# Nanobody mutations at the interface with a LytTR family regulator

Target, a LytTR family transcriptional regulator from Dyadobacter luteus (possibly a single domain of it): MGRTIFLSPDMITFMEGEGNYTYIYTTSGKKYLVSKTLKSLAMNLDSDFVRVHKSYLVNTKYVVERIEEERTLKMSCGKEVSISRRKMKEITGILDHADISATA

Starting nanobody (VHH): QVQLQESGGGLVQAGGSLRLSCVASGRTDGLPLTVWFRQAPGKERKFVAAIAGSSTEYAESVKGRFTISRDNAKNTVHLQMNSLKPEDTAVYYCHSVDYLRRKEYWGKGTQVTVSS

Structure prediction before any mutation:
């Protein structure tokens, strides 16, 4: 039996922290509960993953829409994730710069 | 912009196989994720399978029967569907995300009908 779950970062859409636990949402929108903090998981992820809220770490590759009036990101799996007010300017800058070299 | 086109649907008897294709055209260099969804009459659209890089994910109802794969040379993602069941009857849609432009794209769908 596969008690160890392997989740490639490429299949992770976003993570939601809840105390000492984190929900990891996959590309399907399915979630997995792990007994690690959001901070702990973030230490091993690349720069595509950005902390947008005290409770949310998003894979910026899978942001499909910004709903600025509501400080909300729509993810490719259909879920919506809140951006903290303090982070809004920073996140806007990151998303606008995500692939300047590829578009030039 | 990206255009997605599905093909390979049709009518097949239960136990049979079909191979769906999703061909991406246009500016495709920012498409890290391709997902197959399906929608049966009167039901919500449901996840079937996803591929990102070399990683794959499957709905439990299709695991072991369906295989998603990518042909980068042709900008094509395939869904090999084996051991088909009547409950697999649906319109199958491919979906991709252009993270460079923050847009999602959907194909028009291809009908799969599995007769008992």
């Amino acid at each position: 039996m596969g008690r160890t779950i392997f989740l490639s970062p490429d299949m992770i859409t976003f993570m939601e922290g809840e105390g000492n636990y984190t929900y990891i949402y996959t590309t399907s929108g399915k979630k997995y509960l792990v007994s690690k903090t959001l901070k702990s998981l973030a230490m091993n992820l690349d720069s595509d993953f950005v902390r947008v809220h005290k409770s949310y770490l998003v894979n910026t590759k899978y942001v499909v829409e910004r709903i600025e009036e509501e400080r909300t990101l729509k993810m490719s799996c259909g879920k919506e994730v809140s951006i903290s007010r303090r982070k809004m300017k920073e996140i806007t800058g990151i998303l606008d710069h995500a692939d300047i070299s590829a578009t030039a | 912009q990206v255009q997605l086109q599905e093909s390979g649907g049709g009518l097949v008897q239960a136990g049979g196989s079909l191979r769906l294709s999703c061909v991406a055209s246009g500016r495709t260099d920012g498409l890290p994720l391709t997902v197959w969804f399906r929608q049966a009459p009167g039901k919500e659209r449901k996840f079937v399978a996803a591929i990102a890089g070399s990683s794959t994910e499957y709905a439990e109802s299709v695991k072991g029967r369906f295989t998603i794969s990518r042909d980068n040379a042709k900008n094509t993602v395939h869904l090999q569907m084996n051991s088909l069941k009547p409950e697999d009857t649906a319109v199958y849609y491919c979906h991709s995300v252009d993270y460079l432009r923050r847009k999602e794209y959907w194909g028009k769908g291809t009908q799969v009908t599995v007769s008992s």

The site ran from target S8, D10 and M11, across T26, T27 and S28, to the stretch from T60 to V64, with K74, S76 and a helix bearing L95, D99 and A102 alongside. CDR2 of the nanobody covered the first two patches, CDR1 lay against T27, K61 and Y62, and CDR3 covered the rest. Both chains are numbered sequentially, so nanobody positions follow no antibody scheme.

All structures and effects here came from a prediction model, and real binding may differ. Each variant was compared with the template, meaning the best design up to that point.

## The CDR3 loop and the CDR2 polar contacts

L100->S in CDR3 was predicted to be neutral, and the template was kept. The leucine had only grazed target D99 and A102, and the serine similarly brushed A98 and D99, while nanobody Y99 picked up a contact with target T60. With so little of the side chain engaged, its hydrophobicity probably mattered little.

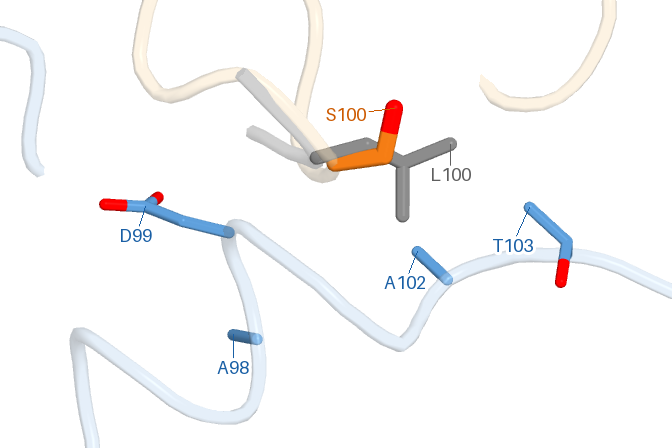
L100->S beside target A98, D99, A102 and T103, with the old side chain in gray, the new one in orange and target residues in blue. Throughout, dashed lines are the polar contacts of just the one model drawn; the description keeps to bonds found in a majority of the models.

E57->R in CDR2 was predicted to be strongly deleterious. The glutamate had hydrogen bonded to target T26, T27 and S28, including the S28 backbone, and with arginine the nanobody could not be placed reliably. A carboxylate accepts hydrogen bonds from hydroxyls and backbone amides, whereas the longer arginine is a donor, which likely made it a poor match for this loop.

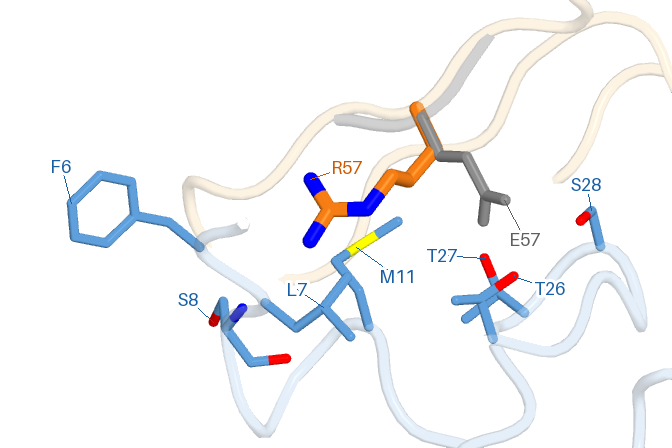
E57->R, laid onto the earlier design's pose, near target S8, M11, T26, T27 and S28.

Y99->G in CDR3 came out ahead in the prediction and became the template. The tyrosine had rested against target K61, which the glycine hardly reached, but nanobody R102 gained a salt bridge to target D99. Removing the ring, or freeing the backbone, may have let the loop settle into a better position for that charge pair.

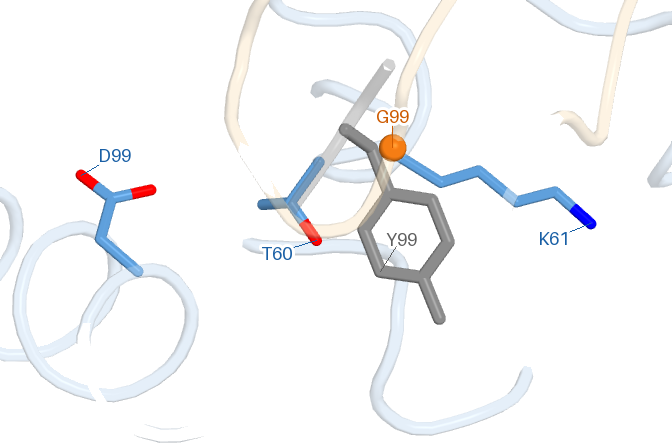
Y99->G with target T60, K61 and D99.

## CDR1 and CDR2 around target T27 and Y62

With L33->F in CDR1, predicted binding was much weaker. The leucine had nestled against target T27 and Y62, and the variant gave no dependable model of the complex. Phenylalanine is also hydrophobic, so its larger, rigid shape was the likelier problem.

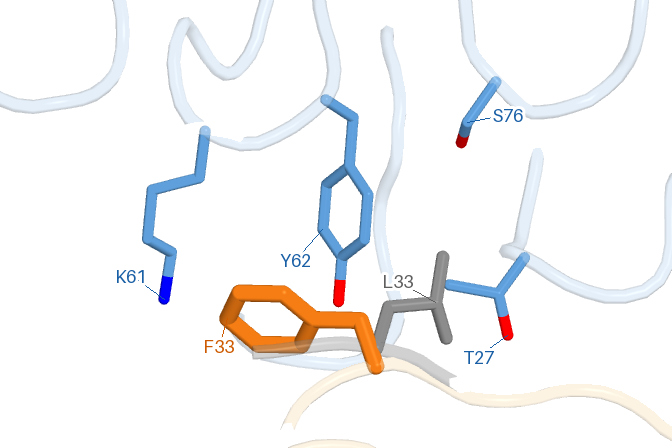
L33->F with target T27, K61, Y62 and S76.

A50->F in CDR2 was predicted to be severely damaging. The alanine had made only glancing contact with target M11 and T27, and the binding mode became uncertain with phenylalanine. A light contact need not mean spare room, and the ring may have crowded either the target or neighboring nanobody residues.

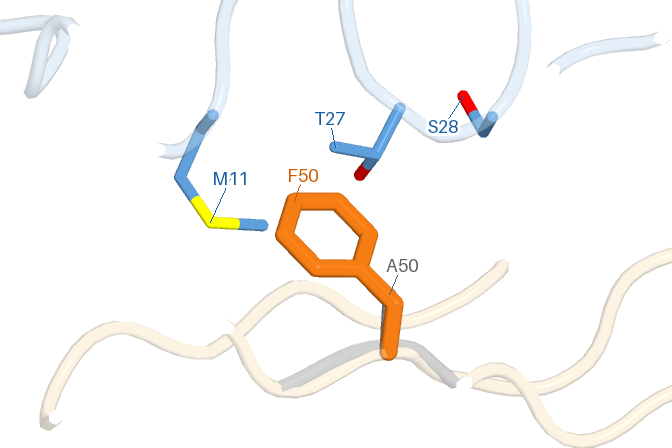
A50->F, laid onto the earlier design's pose, near target M11, T27 and S28.

L33->V came out far behind in the prediction, again without a reliable arrangement of the two chains. Valine is shorter than leucine and branches right next to the backbone, so it plausibly could not fill the same space against target T27 and Y62.

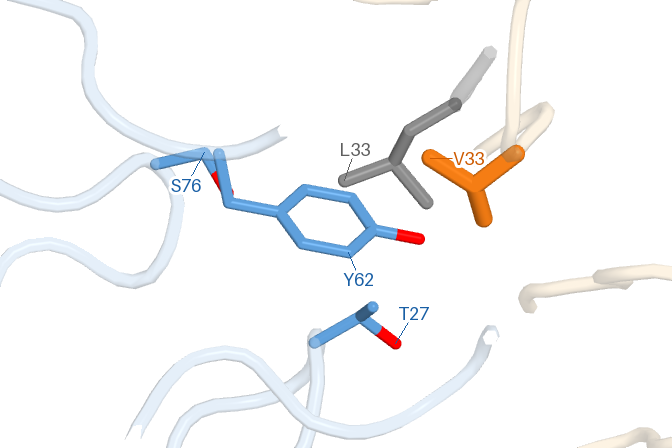
L33->V with target T27, Y62 and S76.

P32->V in CDR1 was predicted to be advantageous, and it joined G99 in the template. Proline had contacted both target K61 and Y62, while valine kept only Y62. The contacts alone did not explain the gain, though valine may have fitted the aromatic ring better or relaxed the backbone beside nanobody L33.

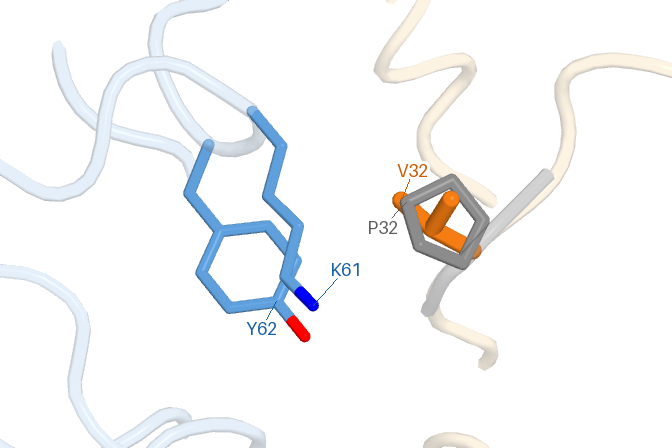
P32->V with target K61 and Y62.

S55->L in CDR2 made predicted binding weaker. Serine had hydrogen bonded to target S8 and leaned on M11. Leucine touched both residues without the hydrogen bond, and nanobody A52 lost its contact with target D10. The added bulk may have nudged this end of CDR2 away from the surface.

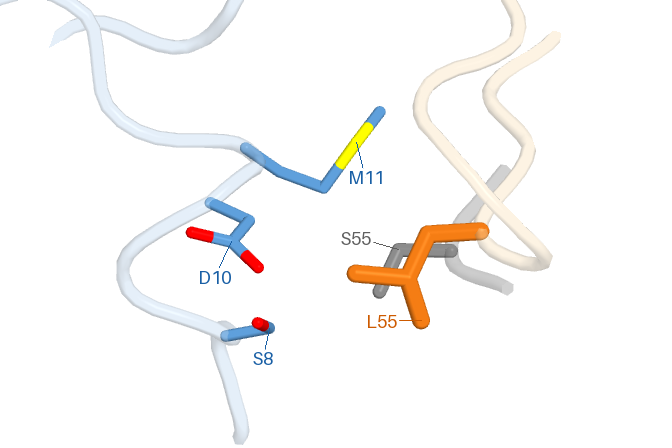
S55->L with target S8, D10 and M11.

## The central patch and its flanks

V97->G in CDR3 was predicted to be highly deleterious. In the template, the valine sat against target Y62, V64 and S76, and without it the model found no convincing complex. Glycine presumably left a gap over this largely nonpolar patch and may also have loosened the base of the loop.

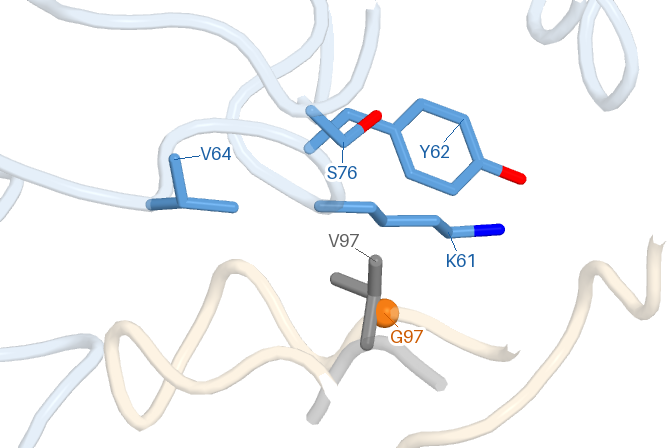
V97->G with target K61, Y62, V64 and S76.

L33->I came out behind in the prediction, though by less than the phenylalanine and valine variants. Isoleucine still met target T27 and Y62, but nanobody E57 lost its packing and backbone hydrogen bond with target S28, and nanobody V97 lost target V64. Since the two side chains are isomers, branching alone seemed enough to shift contacts on either side.

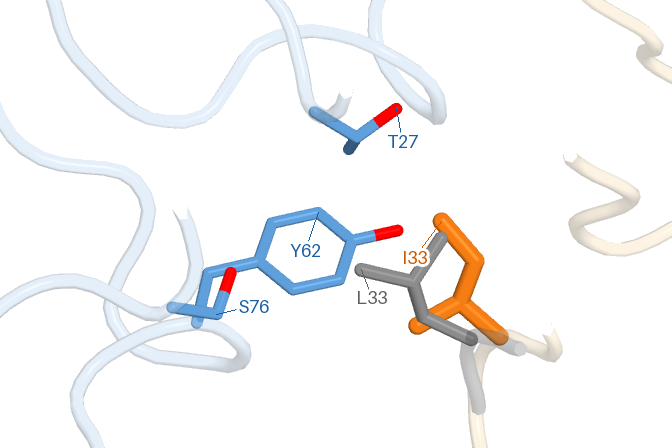
L33->I with target T27, Y62 and S76.

R101->S in CDR3 was predicted to be damaging. Arginine had only skimmed target D99 and A102, serine stayed marginally in touch with D99, and nanobody E57 no longer lay against target S28. These small changes gave no clear explanation, although a positive charge near the acidic D99 may have helped at a distance.

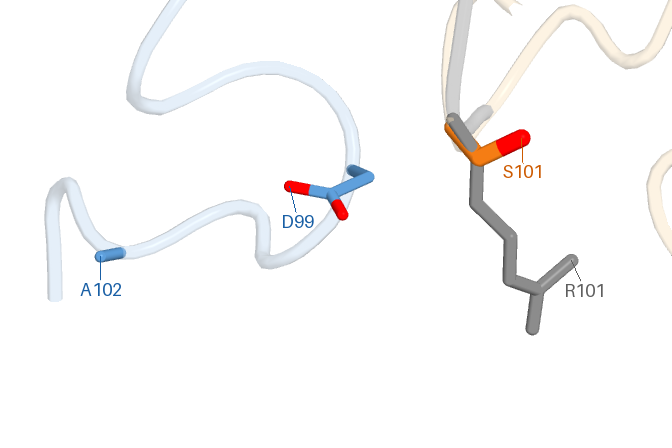
R101->S with target D99 and A102.

For L33->E, predicted binding was far weaker. Glutamate kept the contact with target Y62 but lost T27. Nanobody E57 gave up its hydrogen bonds to target T27 and the S28 backbone, along with its packing against S28, and gained a hydrogen bond to target Y32. A charge in place of a nonpolar contact probably disturbed the seating of the neighboring CDR2.

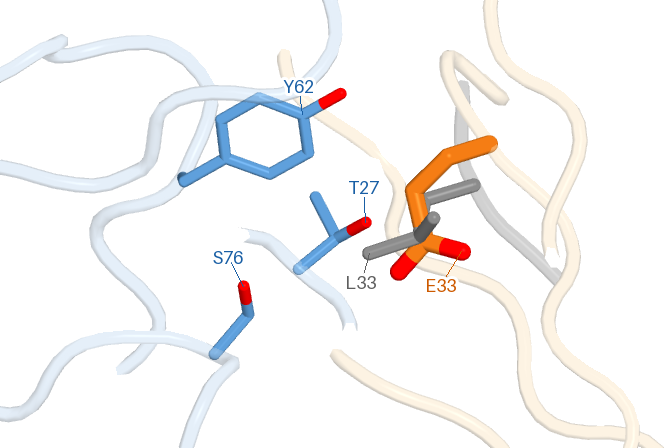
L33->E with target T27, Y62 and S76.

S55->A was predicted to be tolerated, with no real change, so serine stayed in the template. Alanine retained the contact with target M11 but could not hydrogen bond to S8. That bond therefore appeared dispensable, which pointed to size as the trouble with leucine at this position.

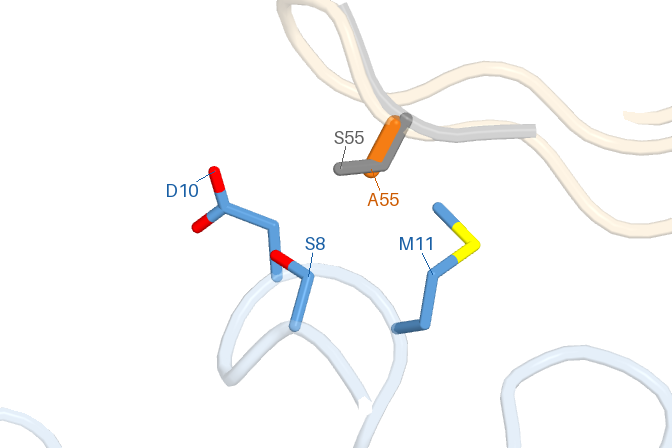
S55->A with target S8, D10 and M11.

## The outer end of CDR3

R102->D was predicted to be very damaging. The arginine had hydrogen bonded to the backbone of target T60, lain along V63 and L95, and formed the salt bridge with D99. No trustworthy pose emerged for the variant. Aspartate is too short to span those residues and cannot donate to a backbone carbonyl, and it would be expected to repel target D99.

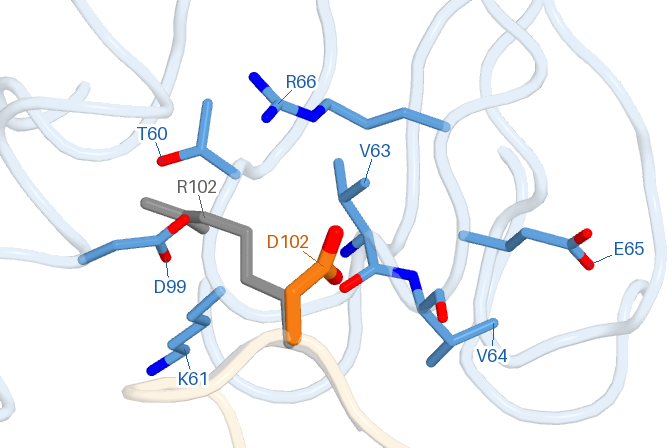
R102->D, laid onto the earlier design's pose, near target T60, K61, V63, V64, E65, R66 and D99.

L100->M came out level in the prediction and was not carried forward. In this template the leucine rested on target A102, and methionine did the same. Together with the earlier serine variant, this suggested a permissive position at the rim of the interface.

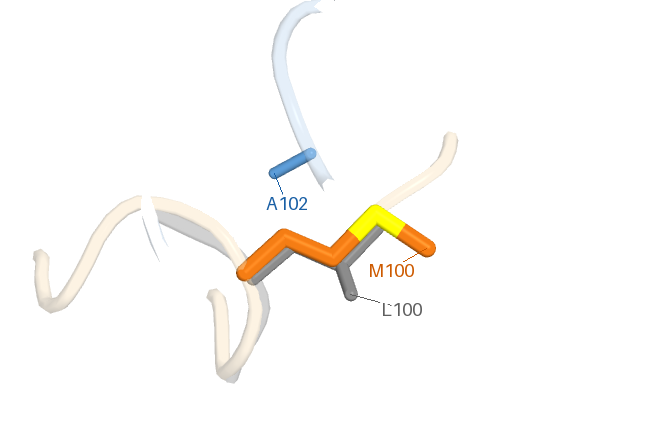
L100->M with target A102.

E104->W left predicted binding much weaker. The glutamate had lain against target V64 and formed a salt bridge with K74, and the variant could not be docked with any certainty. Tryptophan removed the charge and added considerable bulk, and either could have been responsible.

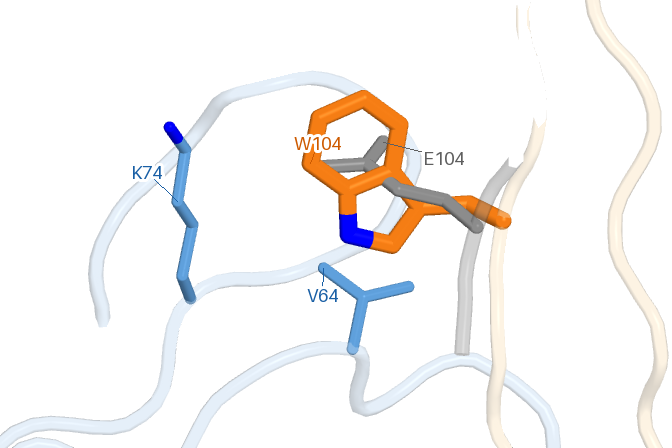
E104->W with target V64 and K74.

## Around the target's T26 to S28 segment

E57->Y came out well behind in the prediction, by a large margin. In the template, the glutamate hydrogen bonded to target T26, T27 and S28, including the backbones of T27 and S28, and also lay against S28. With tyrosine the pose was unresolved. As with arginine, a bigger side chain lacking a carboxylate apparently could not reproduce this network.

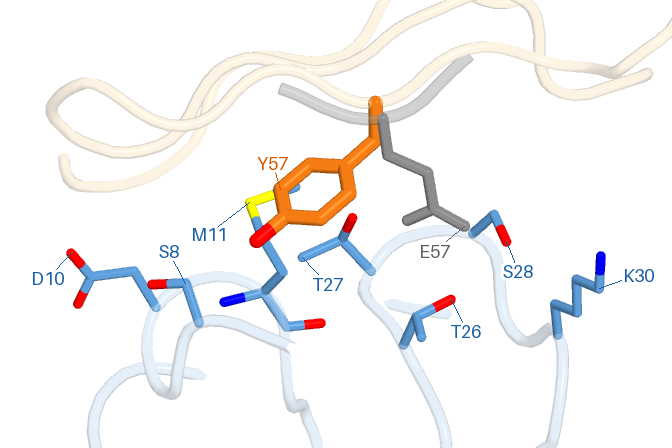
E57->Y, laid onto the earlier design's pose, near target S8, D10, M11, T26, T27, S28 and K30.

L33->T was predicted to be strongly deleterious. Threonine touched target Y62 but not T27. Nanobody E57 lost its hydrogen bonds to target T27 and the S28 backbone, and nanobody V97 lost target V64. New hydrogen bonds, from E57 to target Y32 and from the backbone of nanobody Y58 to target K30, did not compensate. The shift resembled the one seen with glutamate, suggesting that leucine helped hold the neighboring contacts in register.

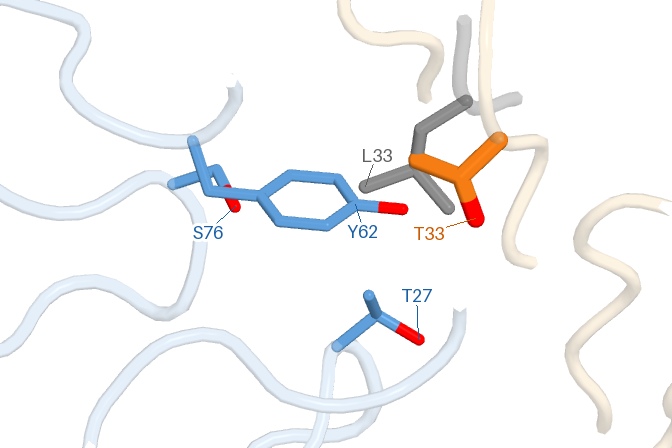
L33->T with target T27, Y62 and S76.

## The resulting interface

The best design overall carried P32->V/Y99->G. It came out far ahead of the starting nanobody in the prediction, with a confidently modelled interface.

Its sequence: QVQLQESGGGLVQAGGSLRLSCVASGRTDGLVLTVWFRQAPGKERKFVAAIAGSSTEYAESVKGRFTISRDNAKNTVHLQMNSLKPEDTAVYYCHSVDGLRRKEYWGKGTQVTVSS

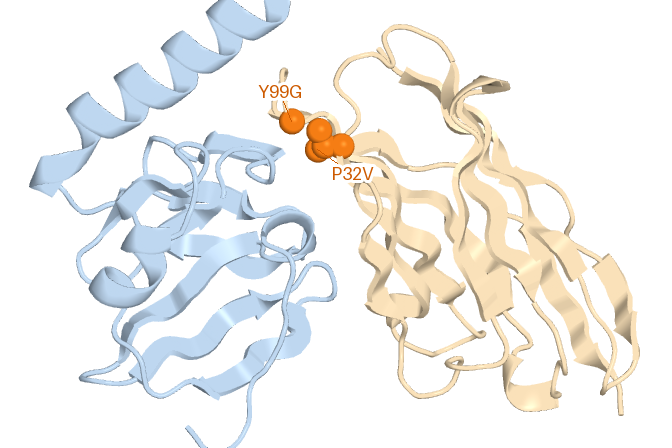
The whole final complex, with the target in pale blue, the nanobody in pale orange and the side chains that differ from the start as orange spheres.

The predictions favored a closely fitted nonpolar center, with nanobody L33 against target T27 and Y62, V32 on Y62, and V97 across Y62, V64 and S76. Position 33 was especially selective, since larger, smaller, polar and even isomeric replacements all fared worse than leucine.

Around that center, they favored charged side chains matched to the target: E57 for the hydroxyls and backbone of T26 to S28, R102 for the T60 backbone and D99, and E104 for K74. Arginine was also preferred to serine at nanobody position 101, for less obvious reasons.

Small residues were favored at nanobody positions 50 (alanine), 55 (serine or alanine) and 99 (glycine), while position 100 tolerated both replacements tried. The changes to avoid, according to the predictions, were added bulk at 50 or 55, removal of the side chain at 97, replacement of L33, and charge reversals or large aromatics in place of the charged anchors.